# Shaping a minibinder against a Limimaricola FMN-binding protein

A tryptophan sits in a loop of this target, followed by a histidine and a proline, offering a binder rings to lean on and backbone to hydrogen-bond with. The target is a Limimaricola protein containing an FMN-binding domain of the pyridoxamine 5'-phosphate oxidase Alr4036 family.

Target sequence: MSDITTLAGLLGLARERITAGLGDRDAAARLPVLATRDAQGWPSARTMVLRGFDARDWTLDIHSDADAAKVLQLTDGPRAAIHVWDAEASLQIRMRAHVVRLPHDEEKGLWEEVPEPARAQYGAVPPPGTPIAAADAWHPNPRPARFAVLRARVLRVELLHVGEIHRRARYEREEGWQGSWLVP

Starting minibinder, 89 residues: DDDDDDFEKLLAAFDEELAKLQDEAGGEGSKHFNAALKEYNKVKKQLRRAQKQKKDSDDDDKAYIEKLKQAIMRAFISLYALFEGADPW

In silico complex, binder last:
């Protein structure tokens, strides 16, 4: 178990908890919240499924319908937040990231790995977010062009561990992830 | 016939994937997942009934069957999302 009394140990716990989101269906980090900014400057947030995590490089991958509003918003500007509340570990994980869509070549390869039944998720007609006259006035038309892979390059991690005492820390990529304690 | 055969293959793949997901969860789903599974199976029964009653020359029958196929796909998407985030909130 990571030693949460040290900055390195607390960040190590966060890495472990996010990594668990890849393979453990009950792990909190399987369902991070992605927050983006719309064209009017309003925050927009939604739950996503964690599809990849490089714990050393601090990158996360998620998938989306390419026509979803979040993808268009990130094209306008890549700044985003990613949030996980892990009740089991009593750990709030807050990430500041640049989120960009992967190149077409990489998406094509990843699409080929998506199981055929799951491809139905990518291709709503009309596109996600379009006003419709009834709740079921849409249909899936899965297509590779509608499959987007978003890669978050994390720039800052903030952790709040709620235990016998509160421990709050901030880690910056540009500072080599050394971290510093903050007032909770 | 070829379109119907293609959809039957897709439907079998849906059923197989759902069975795999339920096995991974130990055979029990949440109340929300079970309700969505009931809806999925209901629309499948409606499709089977419509397919039995279809007349070759009736464009309304063809359109109705196509709507049911789309409804099955929408229902599968809901099931898959609920399983991916079982009890998400």
């Amino acid at each position: 178990m990571s030693d949460i009394t040290t900055l390195a140990g607390l960040l190590g716990l966060a890495r472990e908890r996010i990594t668990a989101g890849l393979g453990d269906r009950d792990a909190a980090a399987r369902l991070p919240v992605l927050a983006t900014r719309d064209a009017q400057g309003w925050p927009s947030a939604r739950t996503m499924v964690l599809r990849g995590f490089d714990a050393r490089d601090w990158t996360l991958d998620i998938h989306s319908d390419a026509d979803a509003a979040k993808v268009l918003q990130l094209t306008d500007g890549p700044r985003a937040a990613i949030h996980v509340w892990d009740a089991e570990a009593s750990l709030q994980i807050r990430m500041r990231a640049h989120v960009v869509r992967l190149p077409h070549d990489e998406e094509k390869g990843l699409w080929e790995e998506v199981p055929e039944p799951a491809r139905a998720q990518y291709g709503a007609v009309p596109p996600p977010g379009t006003p419709i006259a009834a709740a079921d006035a849409w249909h899936p038309n899965p297509r590779p062009a509608r499959f987007a892979v978003l890669r978050a390059r994390v720039l800052r991690v903030e952790l709040l561990h709620v235990g016998e005492i509160h421990r709050r820390a901030r880690y910056e990529r540009e500072e080599g992830w050394q971290g510093s304690w903050l007032v909770p | 016939d070829d379109d119907d055969d293609d959809f039957e293959k897709l439907l079998a793949a849906f059923d197989e994937e759902l069975a795999k997901l339920q096995d991974e969860a130990g055979g029990e789903g949440s109340k929300h997942f079970n309700a969505a599974l009931k809806e999925y199976n209901k629309v499948k029964k409606q499709l089977r009934r419509a397919q039995k009653q279809k007349k070759d020359s009736d464009d309304d029958d063809k359109a109705y069957i196509e709507k049911l196929k789309q409804a099955i796909m929408r229902a599968f998407i809901s099931l898959y999302a609920l399983f991916e985030g079982a009890d998400p909130w």

Every structure and effect here is a prediction; none rests on a binding measurement.

That tryptophan is W138. The binder's third helix lies against its loop, while both the first and third helices touch the target's P117. Each step alters the working design, the best binder so far.

## Step 1

Q: What happens with R74M and Y80L?

A: The binder is much less likely to bind, by the model. Originally, R74 hydrogen-bonds to the backbone of target W138, and Y80 rests against target A118 and Q121. Methionine cannot donate that bond and leucine is smaller than tyrosine, but the variant has no reliable pose to show which matters.

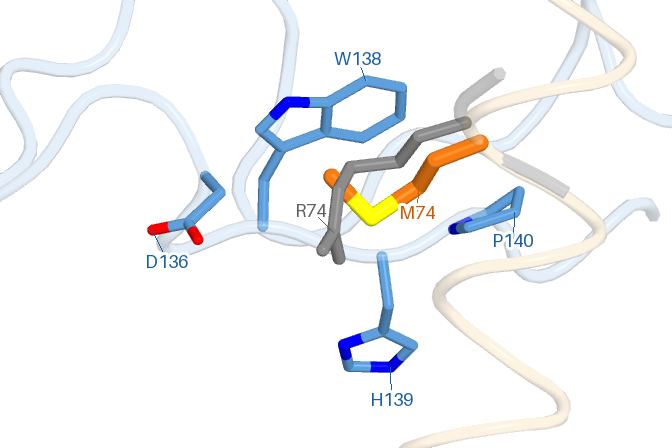
R74M near target W138 and P140, with the old side chain gray, the new one orange and target residues blue. Here and below, any dashes link polar atoms that lie close in one sampled model; only those that persist from model to model count as bonds in the text.

## Step 2

Q: How do E17D and E24Y fare?

A: Predicted binding is about the same, so the working design stays. The shorter D17 gives up target P117, and Y24 trades a salt bridge with target R25 for packing and a hydrogen bond to its backbone. The binder shifts, bringing its L10 and Y80 onto P117, which may compensate.

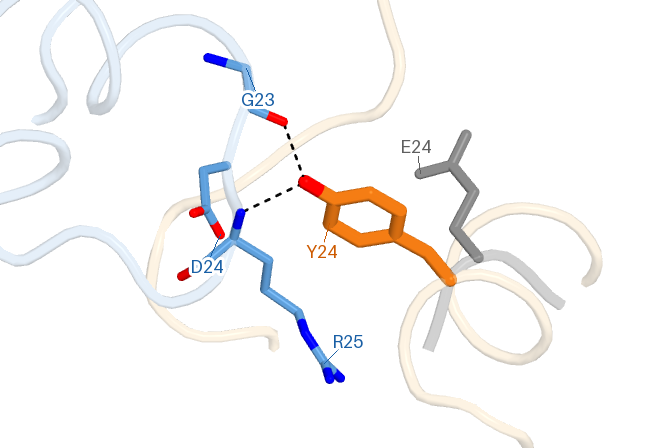
E24Y beside target D24 and R25.

## Step 3

Q: What about R74E with F76E?

A: A far weaker binder is expected, and it has no dependable pose. Glutamate replaces both the arginine that bonds to target W138 and the ring covering target P117. Negative charges probably suit these largely nonpolar surfaces poorly.

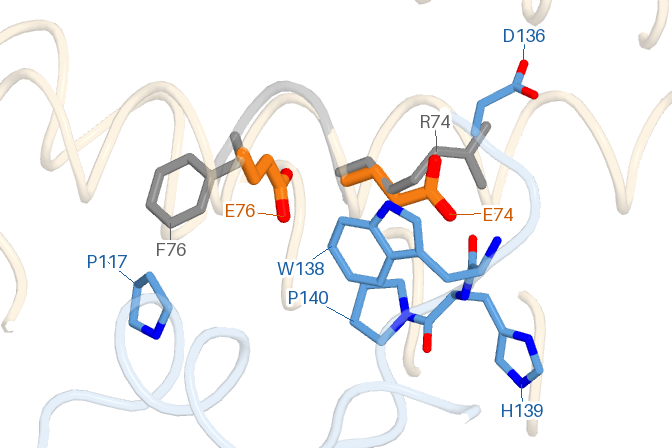
R74E and F76E laid onto the earlier pose, near target P117, W138 and P140.

## Step 4

Q: What do F76W and P88N do?

A: The pair is expected to make a stronger binder and enters the working design. W76 still covers target P117, and its ring NH adds a hydrogen bond to that residue's backbone. Where P88 had no steady contact, N88 bonds to the backbone of target D65 and Q121. The binder's neighbouring D87 also gains contacts with target K70, Q121 and Y122. Either change could account for the gain.

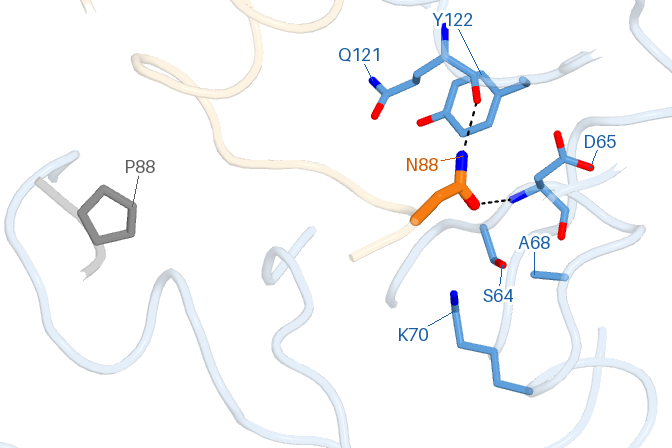
P88N near target D65 and Q121, with the old binder laid onto the new pose.

## Step 5

Q: Where do L10F and R74L lead?

A: By the model, binding becomes much less likely. F10 touches target E116 just as leucine did. L74 still meets target D136 and W138 but loses P140 and the backbone hydrogen bond, suggesting that a nonpolar chain does only part of arginine's job.

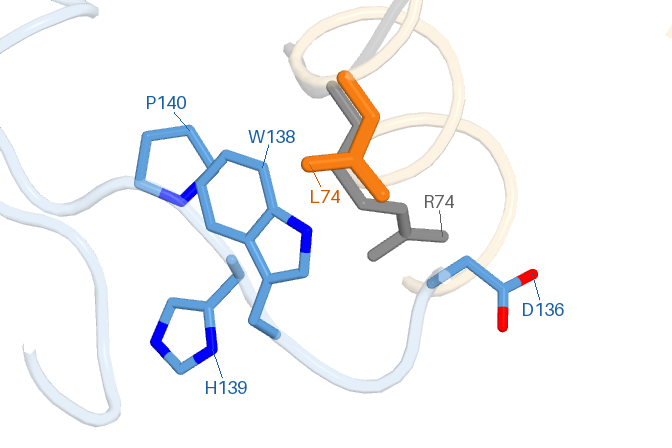
R74L against target D136, W138 and P140.

## Step 6

Q: And R74K with E84D, which preserve both charges?

A: This variant is expected to be a weaker binder. K74 bonds to the backbone of target D136 and W138. D84 keeps the salt bridges to target R25 and R30 and adds R51, but loses a backbone hydrogen bond with R30. The contacts offer no clear explanation, though side-chain shape may matter alongside charge.

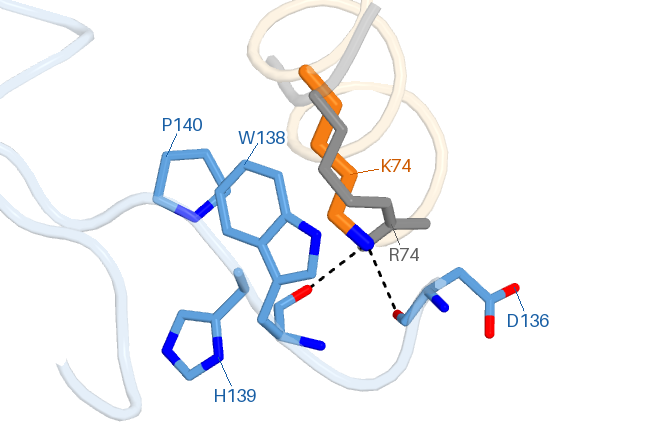
R74K beside target D136, W138 and P140.

## Step 7

Q: What follows from K31P and E84Y?

A: The model finds binding about equally likely, and neither change is kept. Binder position 31 has no steady target contact either way. Y84 only grazes target R30 and V49, giving up glutamate's salt bridges, so those may be dispensable.

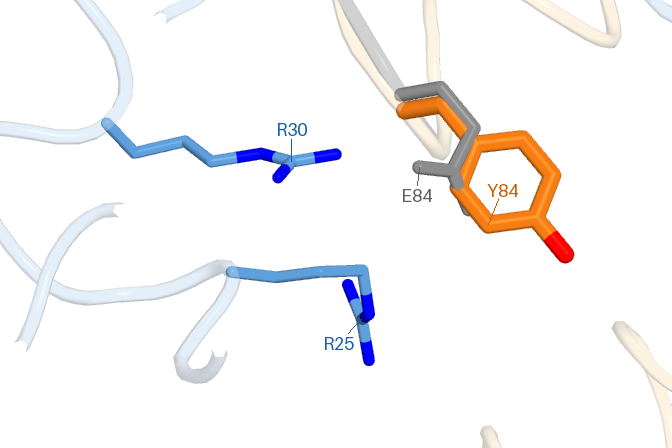
E84Y near target R25 and R30.

## Step 8

Q: How does the binder respond to Q70K and N88W?

A: It is less likely to bind, by the model. The new lysine touches target H139 as glutamine did. W88 leans on target Q121 but loses asparagine's hydrogen bonds to the D65 and Q121 backbone, so a small amide seems the better fit.

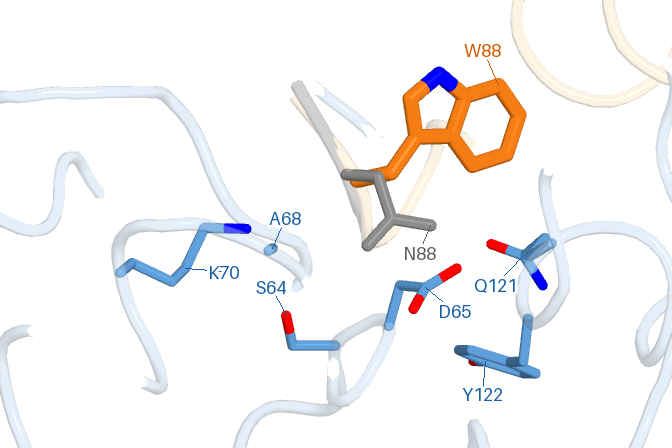
N88W near target D65, Q121 and Y122.

## Step 9

Q: What is the effect of F83H and A86P?

A: Expected strength holds about level, leaving the working design as it is. H83 adds a hydrogen bond and packing with target R25, and P86 settles against target T47. Meanwhile the binder's D87 loses its backbone bonds with target K70 and Q121, perhaps cancelling those gains.

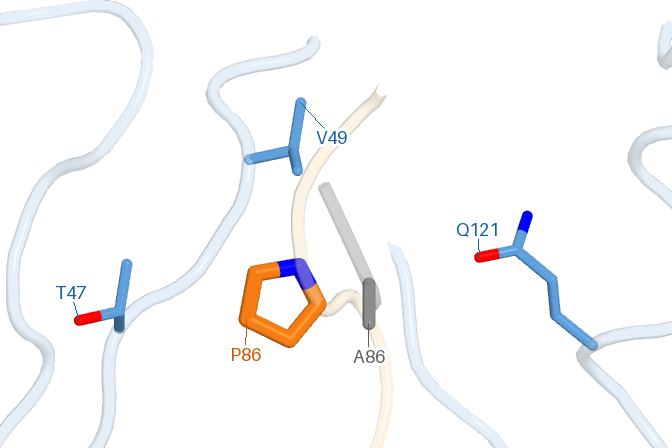
A86P beside target T47, V49 and Q121.

## Step 10

Q: What comes of F14Y and A86S?

A: The model makes this design more likely to bind, and both changes are carried forward. Each adds a hydroxyl group. Y14 rests on target P117 as phenylalanine did, and S86, like alanine, only brushes target T47, M48, V49 and Q121. The contacts do not explain the gain.

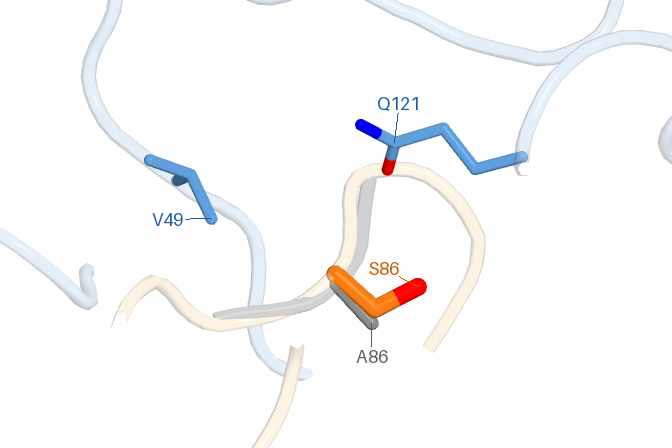
A86S near target V49 and Q121.

## Step 11

Q: What if M73Q is paired with W89Q?

A: A weaker binder is expected. Q73 keeps target P140 but loses P142, while Q89 keeps target T47 and exchanges L31 for R46. Polar amides probably cover proline and leucine less well than methionine and tryptophan do.

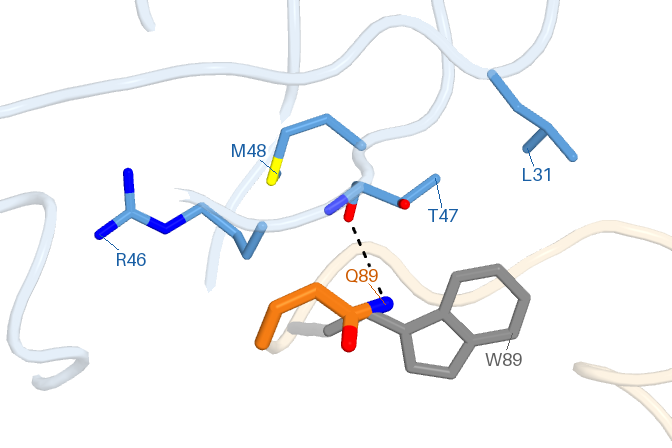
W89Q among target L31, R46 and T47.

## Step 12

Q: How do R74A and E84Q play out?

A: Binding is less likely, by the model. A74 still touches target W138 and P140, but neither reaches D136 nor makes the backbone bond. Neutral Q84 hydrogen-bonds to target R30 without forming salt bridges. Given step 7, position 74 is the likelier cause.

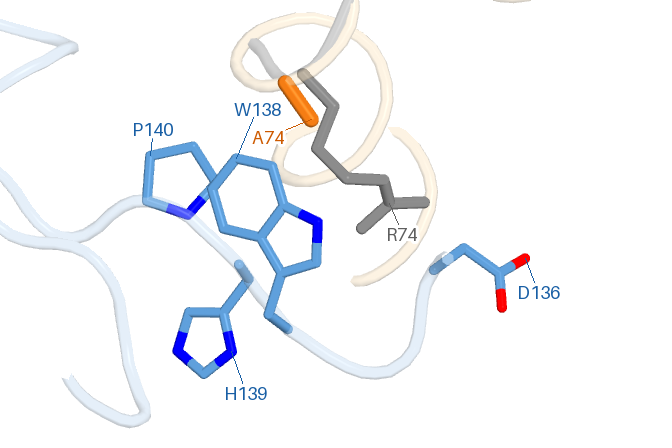
R74A beside target D136, W138 and P140.

## Step 13

Q: What do R74E and F83M bring?

A: The result is expected to be a much weaker binder. M83 preserves the backbone bond with target R25. E74 lies against target W138 and P140 but cannot donate arginine's hydrogen bond, and its charge may be repelled by target D136.

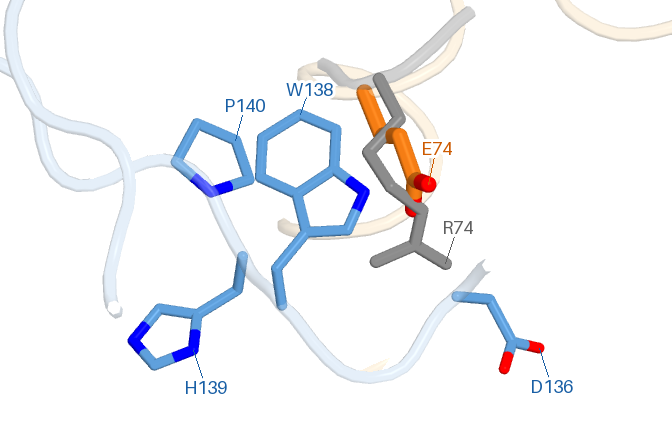
R74E near target D136, W138 and P140.

## Step 14

Q: What happens under M73V and R74G?

A: This pair leaves the design less likely to bind, by the model. The shorter V73 touches target P140 but not P142, and G74, lacking a side chain, scarcely meets P140. Reduced coverage of the loop is a plausible reason.

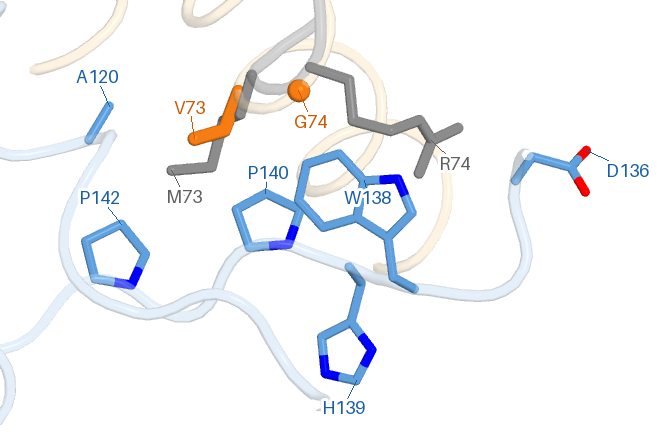
M73V and R74G facing target W138, P140 and P142.

## Step 15

Q: How do F83M and E84P fare together?

A: Expected binding is far weaker. The binder shifts, M83 has no steady contact, and P84 loses the bonds to target R30 and hardly reaches R25. Since tyrosine is tolerated at 84 in step 7, proline may be distorting the helix, though M83 could contribute.

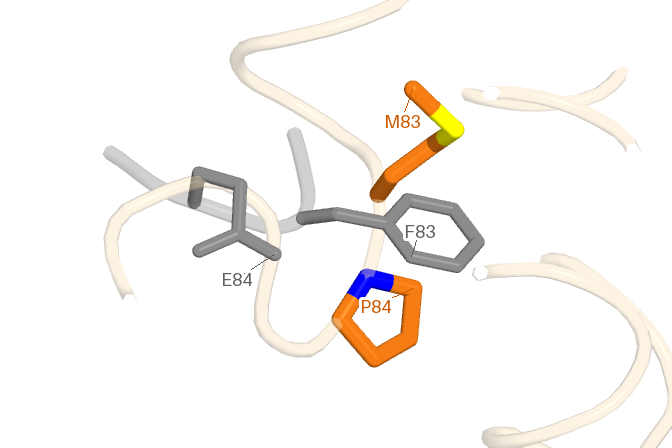
F83M and E84P, with the old binder laid onto the new pose.

## What this target wants

The best design comes from step 10 and carries F14Y, F76W, A86S and P88N. It has a confidently predicted interface and is expected to be a much stronger binder than the start.

Final sequence: DDDDDDFEKLLAAYDEELAKLQDEAGGEGSKHFNAALKEYNKVKKQLRRAQKQKKDSDDDDKAYIEKLKQAIMRAWISLYALFEGSDNW

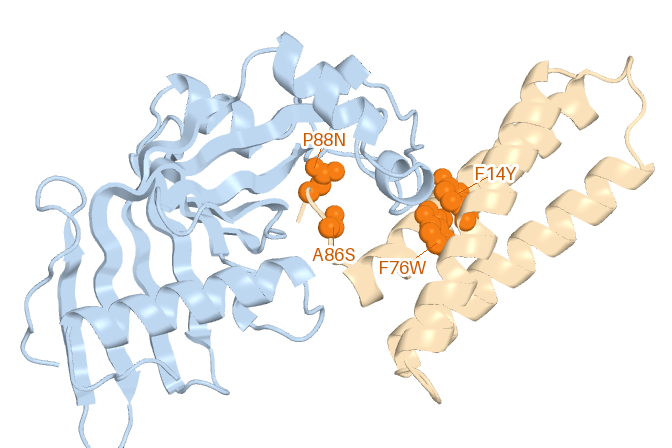
The final complex, with the target pale blue, the binder pale orange and side chains that differ from the start as orange spheres.

At the target's W138 loop, the predictions favor arginine at binder position 74, long enough to lie along the rings and able to bond to the backbone. Every replacement, even lysine, fares worse, although each comes with a second change. Beside it, nonpolar M73 and I77 cover target P140.

Around target P117, they favor aromatic rings, with tyrosine at 14 and tryptophan at 76. In the binder's tail, they favor D87 and N88 for polar contacts around target Q121, and W89 against target L31.

The salt bridges to target R25 and R30 look more negotiable. The predictions argue against acidic side chains at 74 and 76, short or polar ones at 73, tryptophan at 88 and proline at 84.